# Shaping a nanobody against Pan44_44220

A phenylalanine sits on a strand of our target, the bacterial UPF0102 protein Pan44_44220, in a site that also takes in helices and loops. All structures and binding effects here are computed rather than measured.

Target: MNPRGWLTRLLGDEGERIAARHLKSKGYRILARQARSRLGEIDLIARDRDVIVFVEVKSRRDQREGSPAEAVDRRKQRKLTQLALGWLKTRRLLGHPARFDVIAIRWDADGKPDIKHEQSAFDAADLGQMY

Starting nanobody: QVQLQESGGGLVQAGGSLRLSCAASGTFSVVLKMGWYRQAPGKEREFVAAISVFRRINYADSVKGRFTISRDNAKNTVYLQMNSLKPEDTAVYYCAVEVLPSLDGPWEDYWGQGTQVTVSS

Here is the predicted structure of the unmutated complex.
Amino acid sequence: MNPRGWLTRLLGDEGERIAARHLKSKGYRILARQARSRLGEIDLIARDRDVIVFVEVKSRRDQREGSPAEAVDRRKQRKLTQLALGWLKTRRLLGHPARFDVIAIRWDADGKPDIKHEQSAFDAADLGQMY
Amino acid sequence: QVQLQESGGGLVQAGGSLRLSCAASGTFSVVLKMGWYRQAPGKEREFVAAISVFRRINYADSVKGRFTISRDNAKNTVYLQMNSLKPEDTAVYYCAVEVLPSLDGPWEDYWGQGTQVTVSS
Repeated sequence: MNPRGWLTRLLGDEGERIAARHLKSKGYRILARQARSRLGEIDLIARDRDVIVFVEVKSRRDQREGSPAEAVDRRKQRKLTQLALGWLKTRRLLGHPARFDVIAIRWDADGKPDIKHEQSAFDAADLGQMY
Repeated sequence: QVQLQESGGGLVQAGGSLRLSCAASGTFSVVLKMGWYRQAPGKEREFVAAISVFRRINYADSVKGRFTISRDNAKNTVYLQMNSLKPEDTAVYYCAVEVLPSLDGPWEDYWGQGTQVTVSS
């Protein structure tokens, strides 16, 4: 077993658990975790009242200069959109109200998580030349 | 292949209303976004409004509060209710759709032929 892969998996799993707890504290219901398909994986799927929420969890542990917590890039937005459509289609929920959220988690020097939850982080259908 | 059928344009006095419709037909897995653009003579085509399969709506600032977009997913039809029309709304209105022919394939854009809206003072 690759020691680096094991540690990375543990840190990712911790971030997902923190994100799930955050969502529950806001009254969301968790519908799925690590939802896999042929096209990839969705970190969390939740329900906020009548809205299905697809959640990308971004977590960083170190304090080094580097990538800031930032918006999901356009290629990732497209992939997440396709994954979400597949999930909805399988459950006959295509056309149901939905959105994409990003939860960014960074641990401070004391090991306390700093959570930033961006609701509607991107418009899932921003394709081609349309807004 | 997707085909778009637009309707509802015409001539109307300032302050009046029109309702545009655009129906998408053909082969596709999902119609991701449906919307409207417009082009006045001598001007570039500009965004008006769009609504996604997830029911997210965007409007151009120039039409907010006066125009309302909606969609009927069963009919793959988008509607644009245009109220409080002004002479500067005069343009050819183009329906535009983004589709996924296959869930794992590329996204495709299609455009209608356009429908004329003329607002007289």

Numbering is sequential along each chain. Each mutant is made from and compared with the reference, the best design so far.

## N58E

With N58E, does the binder become less sticky toward the target?

Prediction: No, about equally sticky. In CDR2, N58 only grazes target D123. Glutamate lands near the like-charged target D126, so there is no evident attraction to gain. The starting design remains the reference.

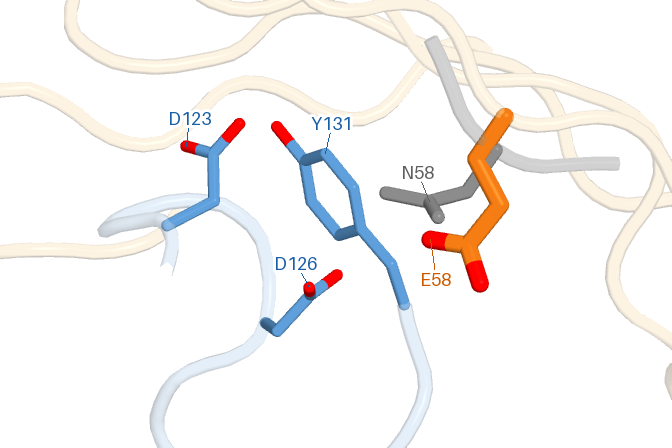
N58E, with the old side chain gray, the new one orange, and target D123, D126 and Y131 blue. Each close-up shows one of several predicted models, with close polar atoms joined by dashes; the text goes by what most predictions agree on, which may be fewer bonds.

## S29D

Does S29D strengthen binding?

Prediction: Yes, it does. The CDR1 serine hardly reaches target K89, whereas aspartate forms a salt bridge with it, the likely source of the gain. S29D joins the reference.

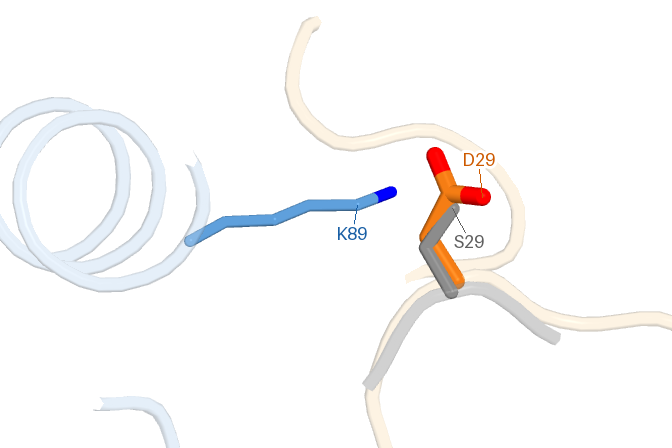
S29D with target K89.

## V53L

Verdict on V53L?

Prediction: Detrimental. In CDR2, valine brushes target L85, G95 and H96. The longer leucine rests against G95 but seems to displace binder F54, which loses its contact with target T81 and its backbone hydrogen bond to A98.

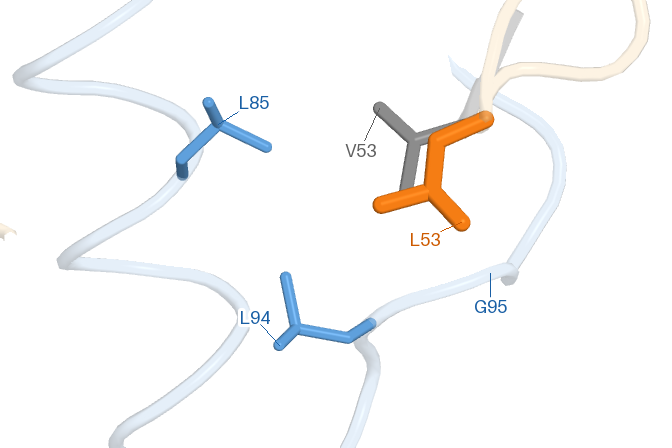
V53L with target L85, L94 and G95.

## L32F, S52A and F54S

True or false: L32F, S52A and F54S would cost some binding.

Prediction: True, binding is lost. Binder F54 nestles among target T81, L85, L88, A98, F100 and A124, a largely nonpolar pocket that serine cannot fill. That probably outweighs the wider packing of F32 in CDR1. Binder position 52 makes no lasting contact either way.

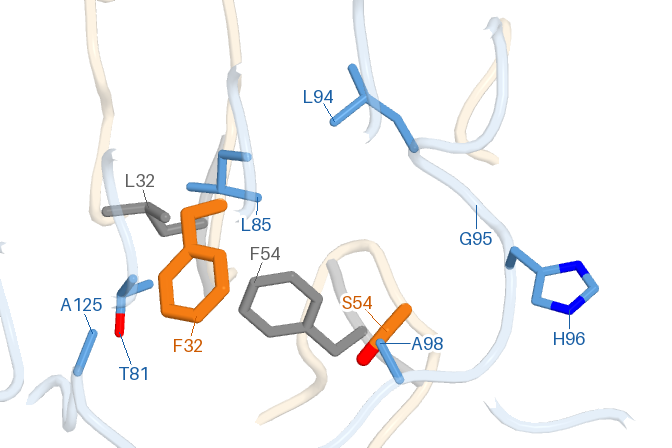
F54S and L32F with target T81, L85, A98 and A125.

## F54N, N58D and E98D

Rate F54N, N58D and E98D together: helps, hurts, or neutral?

Prediction: Hurts badly, and the binder cannot be placed reliably. Its N58 and E98 only skim the target in the reference, so trading the pocket's phenyl ring for a polar amide is the likeliest cause.

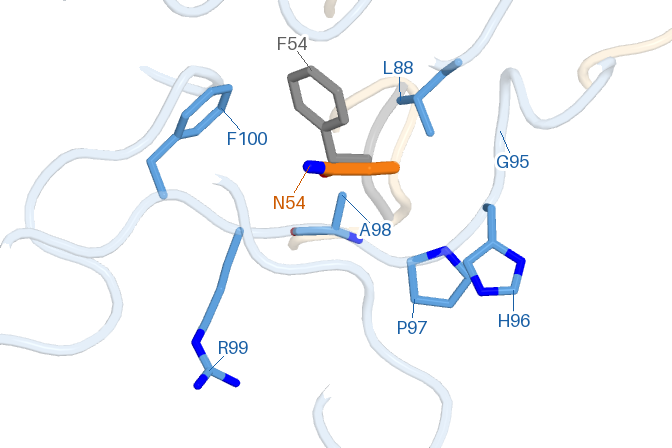
F54N laid onto the reference pose, with target L88, A98 and F100.

## R56Q and W107F

What verdict would you give R56Q with W107F?

Prediction: Favourable; binding goes up sharply. In CDR2, R56 bonds to target S120 and D123, while glutamine lies against D123 and hydrogen-bonds to the A124 backbone. In CDR3, the smaller F107 keeps target R78 and T81 and adds Q82. Binder F54 also gains target A84, suggesting a closer fit. Either change could be responsible, and both are kept.

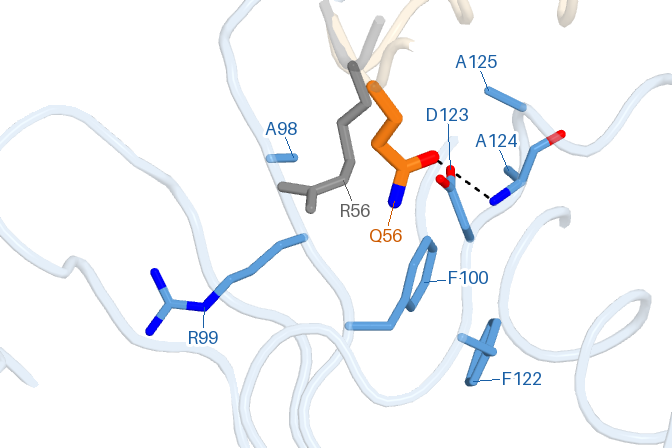
R56Q with target D123, A124 and A125.

## R55V, P101F and D109N

With R55V, P101F and D109N, does the binder become less sticky?

Prediction: No, it becomes stickier. V55 in CDR2 still touches target P97 but lacks arginine's hydrogen bond to the G95 backbone. In CDR3, position 101 still has no steady partner, and 109 stays against target M130. The contacts do not explain the gain. All three changes are carried forward.

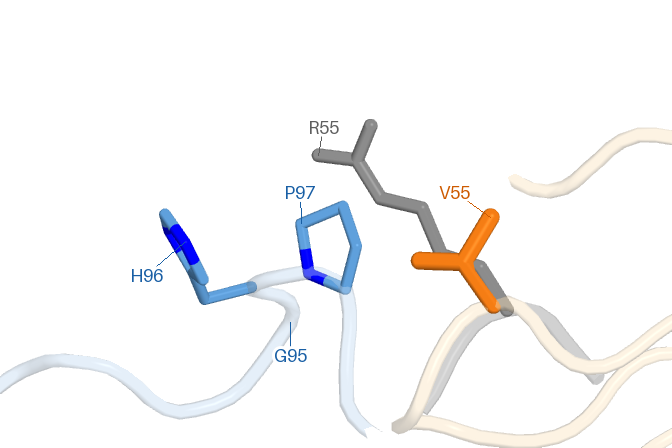
R55V with target G95, H96 and P97.

## K33P

Does K33P strengthen binding?

Prediction: No, binding gets weaker. The CDR1 lysine hydrogen-bonds to the target's A124 backbone and lies along A125 and M130. Proline touches A125 and L127 but cannot donate that bond, which may contribute to the loss.

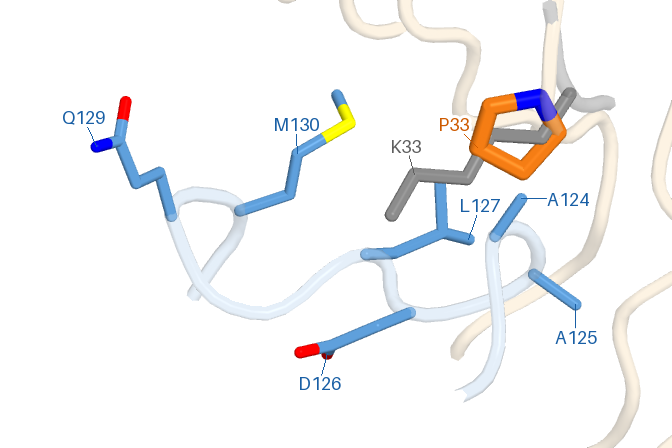
K33P with target A124, A125, L127 and M130.

## L103T and F107N

Verdict on L103T with F107N?

Prediction: Detrimental. Binder L103 leans on target L85, and F107 covers target R78, T81 and Q82. Their smaller, polar replacements make little contact, and two backbone hydrogen bonds from CDR3 to Q82 disappear. The loop appears to lose its hold on the helix.

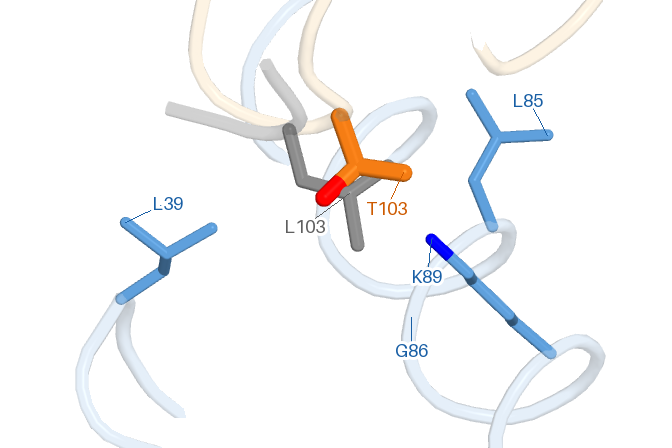
L103T with target L39, L85, G86 and K89.

## F54Y, V55W and Q56K

True or false: F54Y, V55W and Q56K would cost some binding.

Prediction: True, much binding is lost. Of the target's pocket residues, Y54 retains only A98 and F100, and K56 drops the bond to target A124. W55 gains contact with target G95, but CDR2 as a whole seems less well seated.

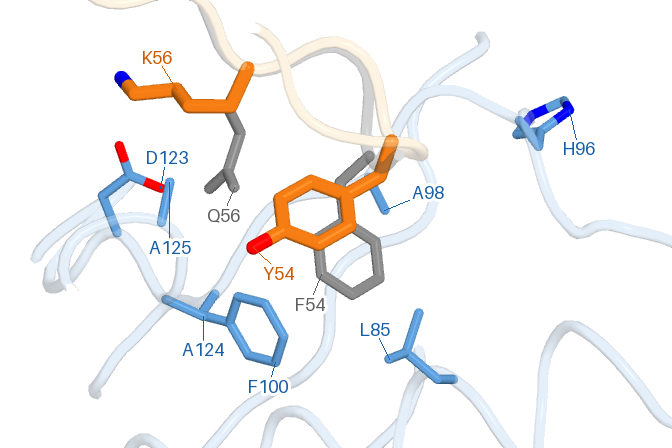
F54Y and Q56K with target A98, F100, D123 and A124.

## V53L and F54R

Rate V53L with F54R: helps, hurts, or neutral?

Prediction: Hurts greatly, leaving no trustworthy model of the complex. V53L is already unfavourable alone, and a nonpolar pocket is probably a poor home for arginine's charge.

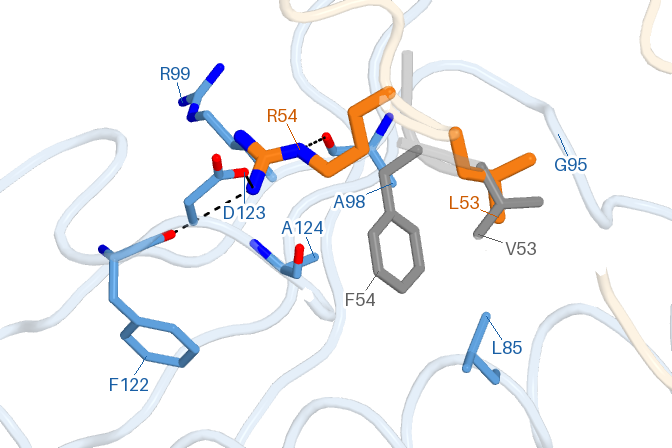
F54R and V53L with target L85, G95, A98 and A124.

## V55R

What verdict would you give V55R?

Prediction: Neutral; binding is essentially flat. Arginine keeps the contact with target P97 and regains its bond to the G95 backbone, to no clear benefit, so V55 stays. This reversal suggests the earlier gain comes from P101F, D109N or both.

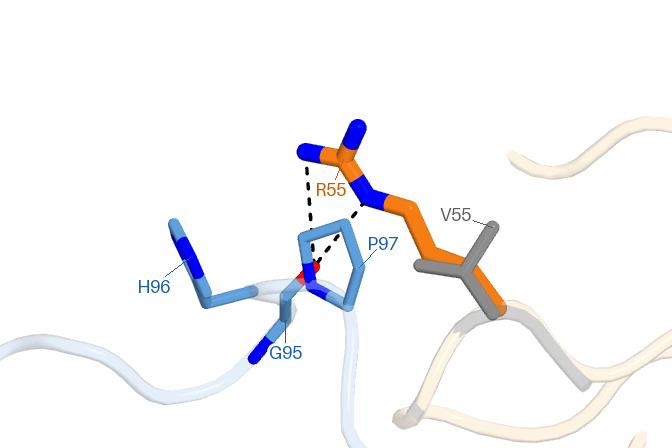
V55R with target G95, H96 and P97.

## I51A, F54Y and G105S

With I51A, F54Y and G105S, does the binder become less sticky?

Prediction: Yes, far less sticky. A51 gives up a faint contact with target A125, S105 keeps glycine's backbone bond to target Q82, and Y54 fills the pocket while adding a hydrogen bond to the target's T81 backbone. These contacts alone do not explain such a drop.

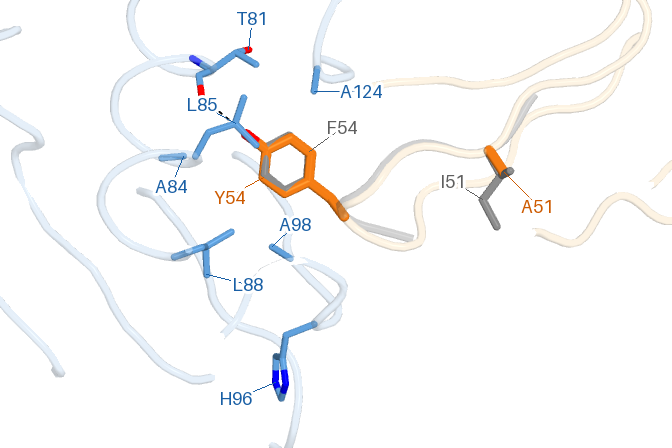
F54Y and I51A with target T81, A84, L85 and A98.

## F54Y

Does F54Y alone strengthen binding?

Prediction: No, binding gets much weaker. Tyrosine keeps most pocket contacts, exchanging packing against target T81 for a bond to its backbone. Burying the hydroxyl plausibly costs more, through crowding or lost water, than that bond repays. This change could account for both earlier Y54 results.

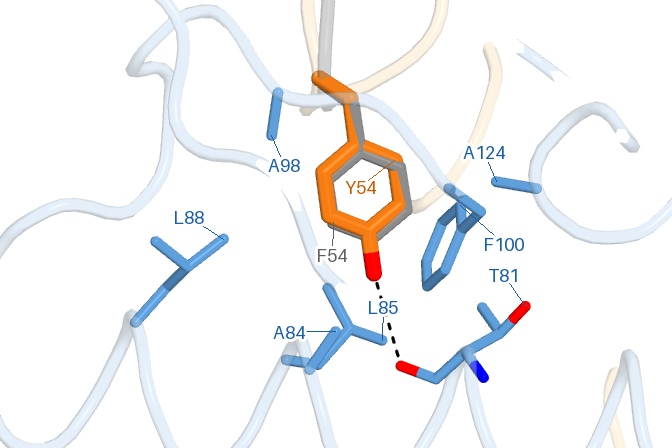
F54Y with target T81, A84, L88 and F100.

## V55R, N58Y and F107Y

Verdict on V55R, N58Y and F107Y?

Prediction: Detrimental. In this reference, binder N58 hydrogen-bonds to target D123 and the A125 backbone; tyrosine trades both for contact with L127. Y107 bonds to the target's R78 backbone but loses T81. Since V55R alone is neutral, suspicion falls on one or both tyrosines.

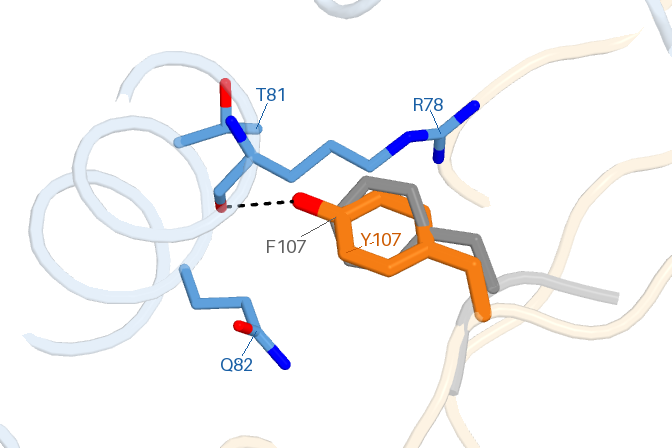
F107Y with target R78, T81 and Q82.

## K33R and Q56G

True or false: K33R with Q56G would cost some binding.

Prediction: True, binding is lost. R33 keeps the bond to the target's A124 backbone and adds one to that of D126, though it leaves M130. Glycine forfeits Q56's hold on target D123 and A124, a plausible cause, although neither change is tested alone.

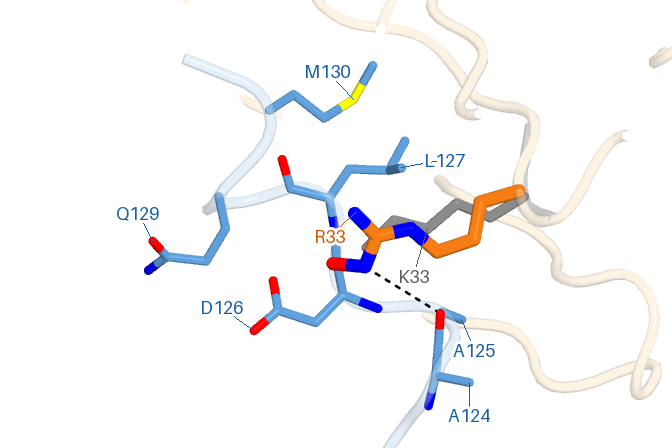
K33R with target A124, A125, D126 and L127.

## What this target wants from a binder

The best design carries S29D, R55V, R56Q, P101F, W107F and D109N. It is predicted to bind far better than the start, with a confidently modelled interface.

Final nanobody: QVQLQESGGGLVQAGGSLRLSCAASGTFDVVLKMGWYRQAPGKEREFVAAISVFVQINYADSVKGRFTISRDNAKNTVYLQMNSLKPEDTAVYYCAVEVLFSLDGPFENYWGQGTQVTVSS

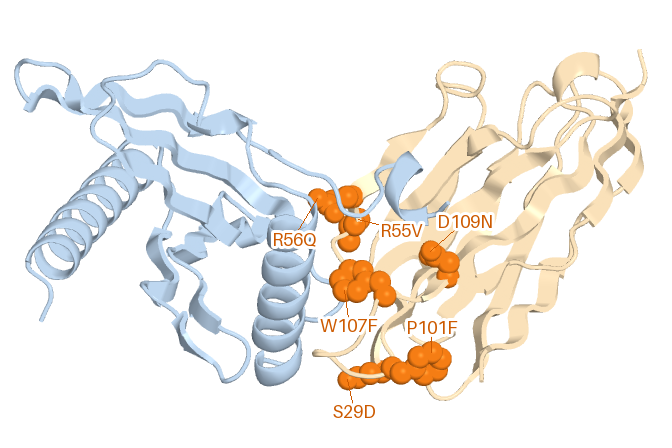
The final complex, target pale blue and binder pale orange, with changed side chains as orange spheres.

Above all, the predictions favour phenylalanine at binder position 54, its ring in the pocket around target L85, L88 and F100 and its backbone paired with A98. Every mutant with serine, asparagine, arginine or even tyrosine there fares worse.

Along the target's helix, they favour aspartate at binder position 29, facing target K89, and nonpolar L103 and F107 in CDR3. Against the target loop from D123 to A125, they favour the binder's hydrogen-bonding K33, Q56 and N58. Much of the support for 56, 58, 103 and 107 comes from combined changes.

Binder position 55 accepts valine or arginine. The predictions argue against leucine at 53, proline at 33, and assuming that an extra hydrogen bond means tighter binding.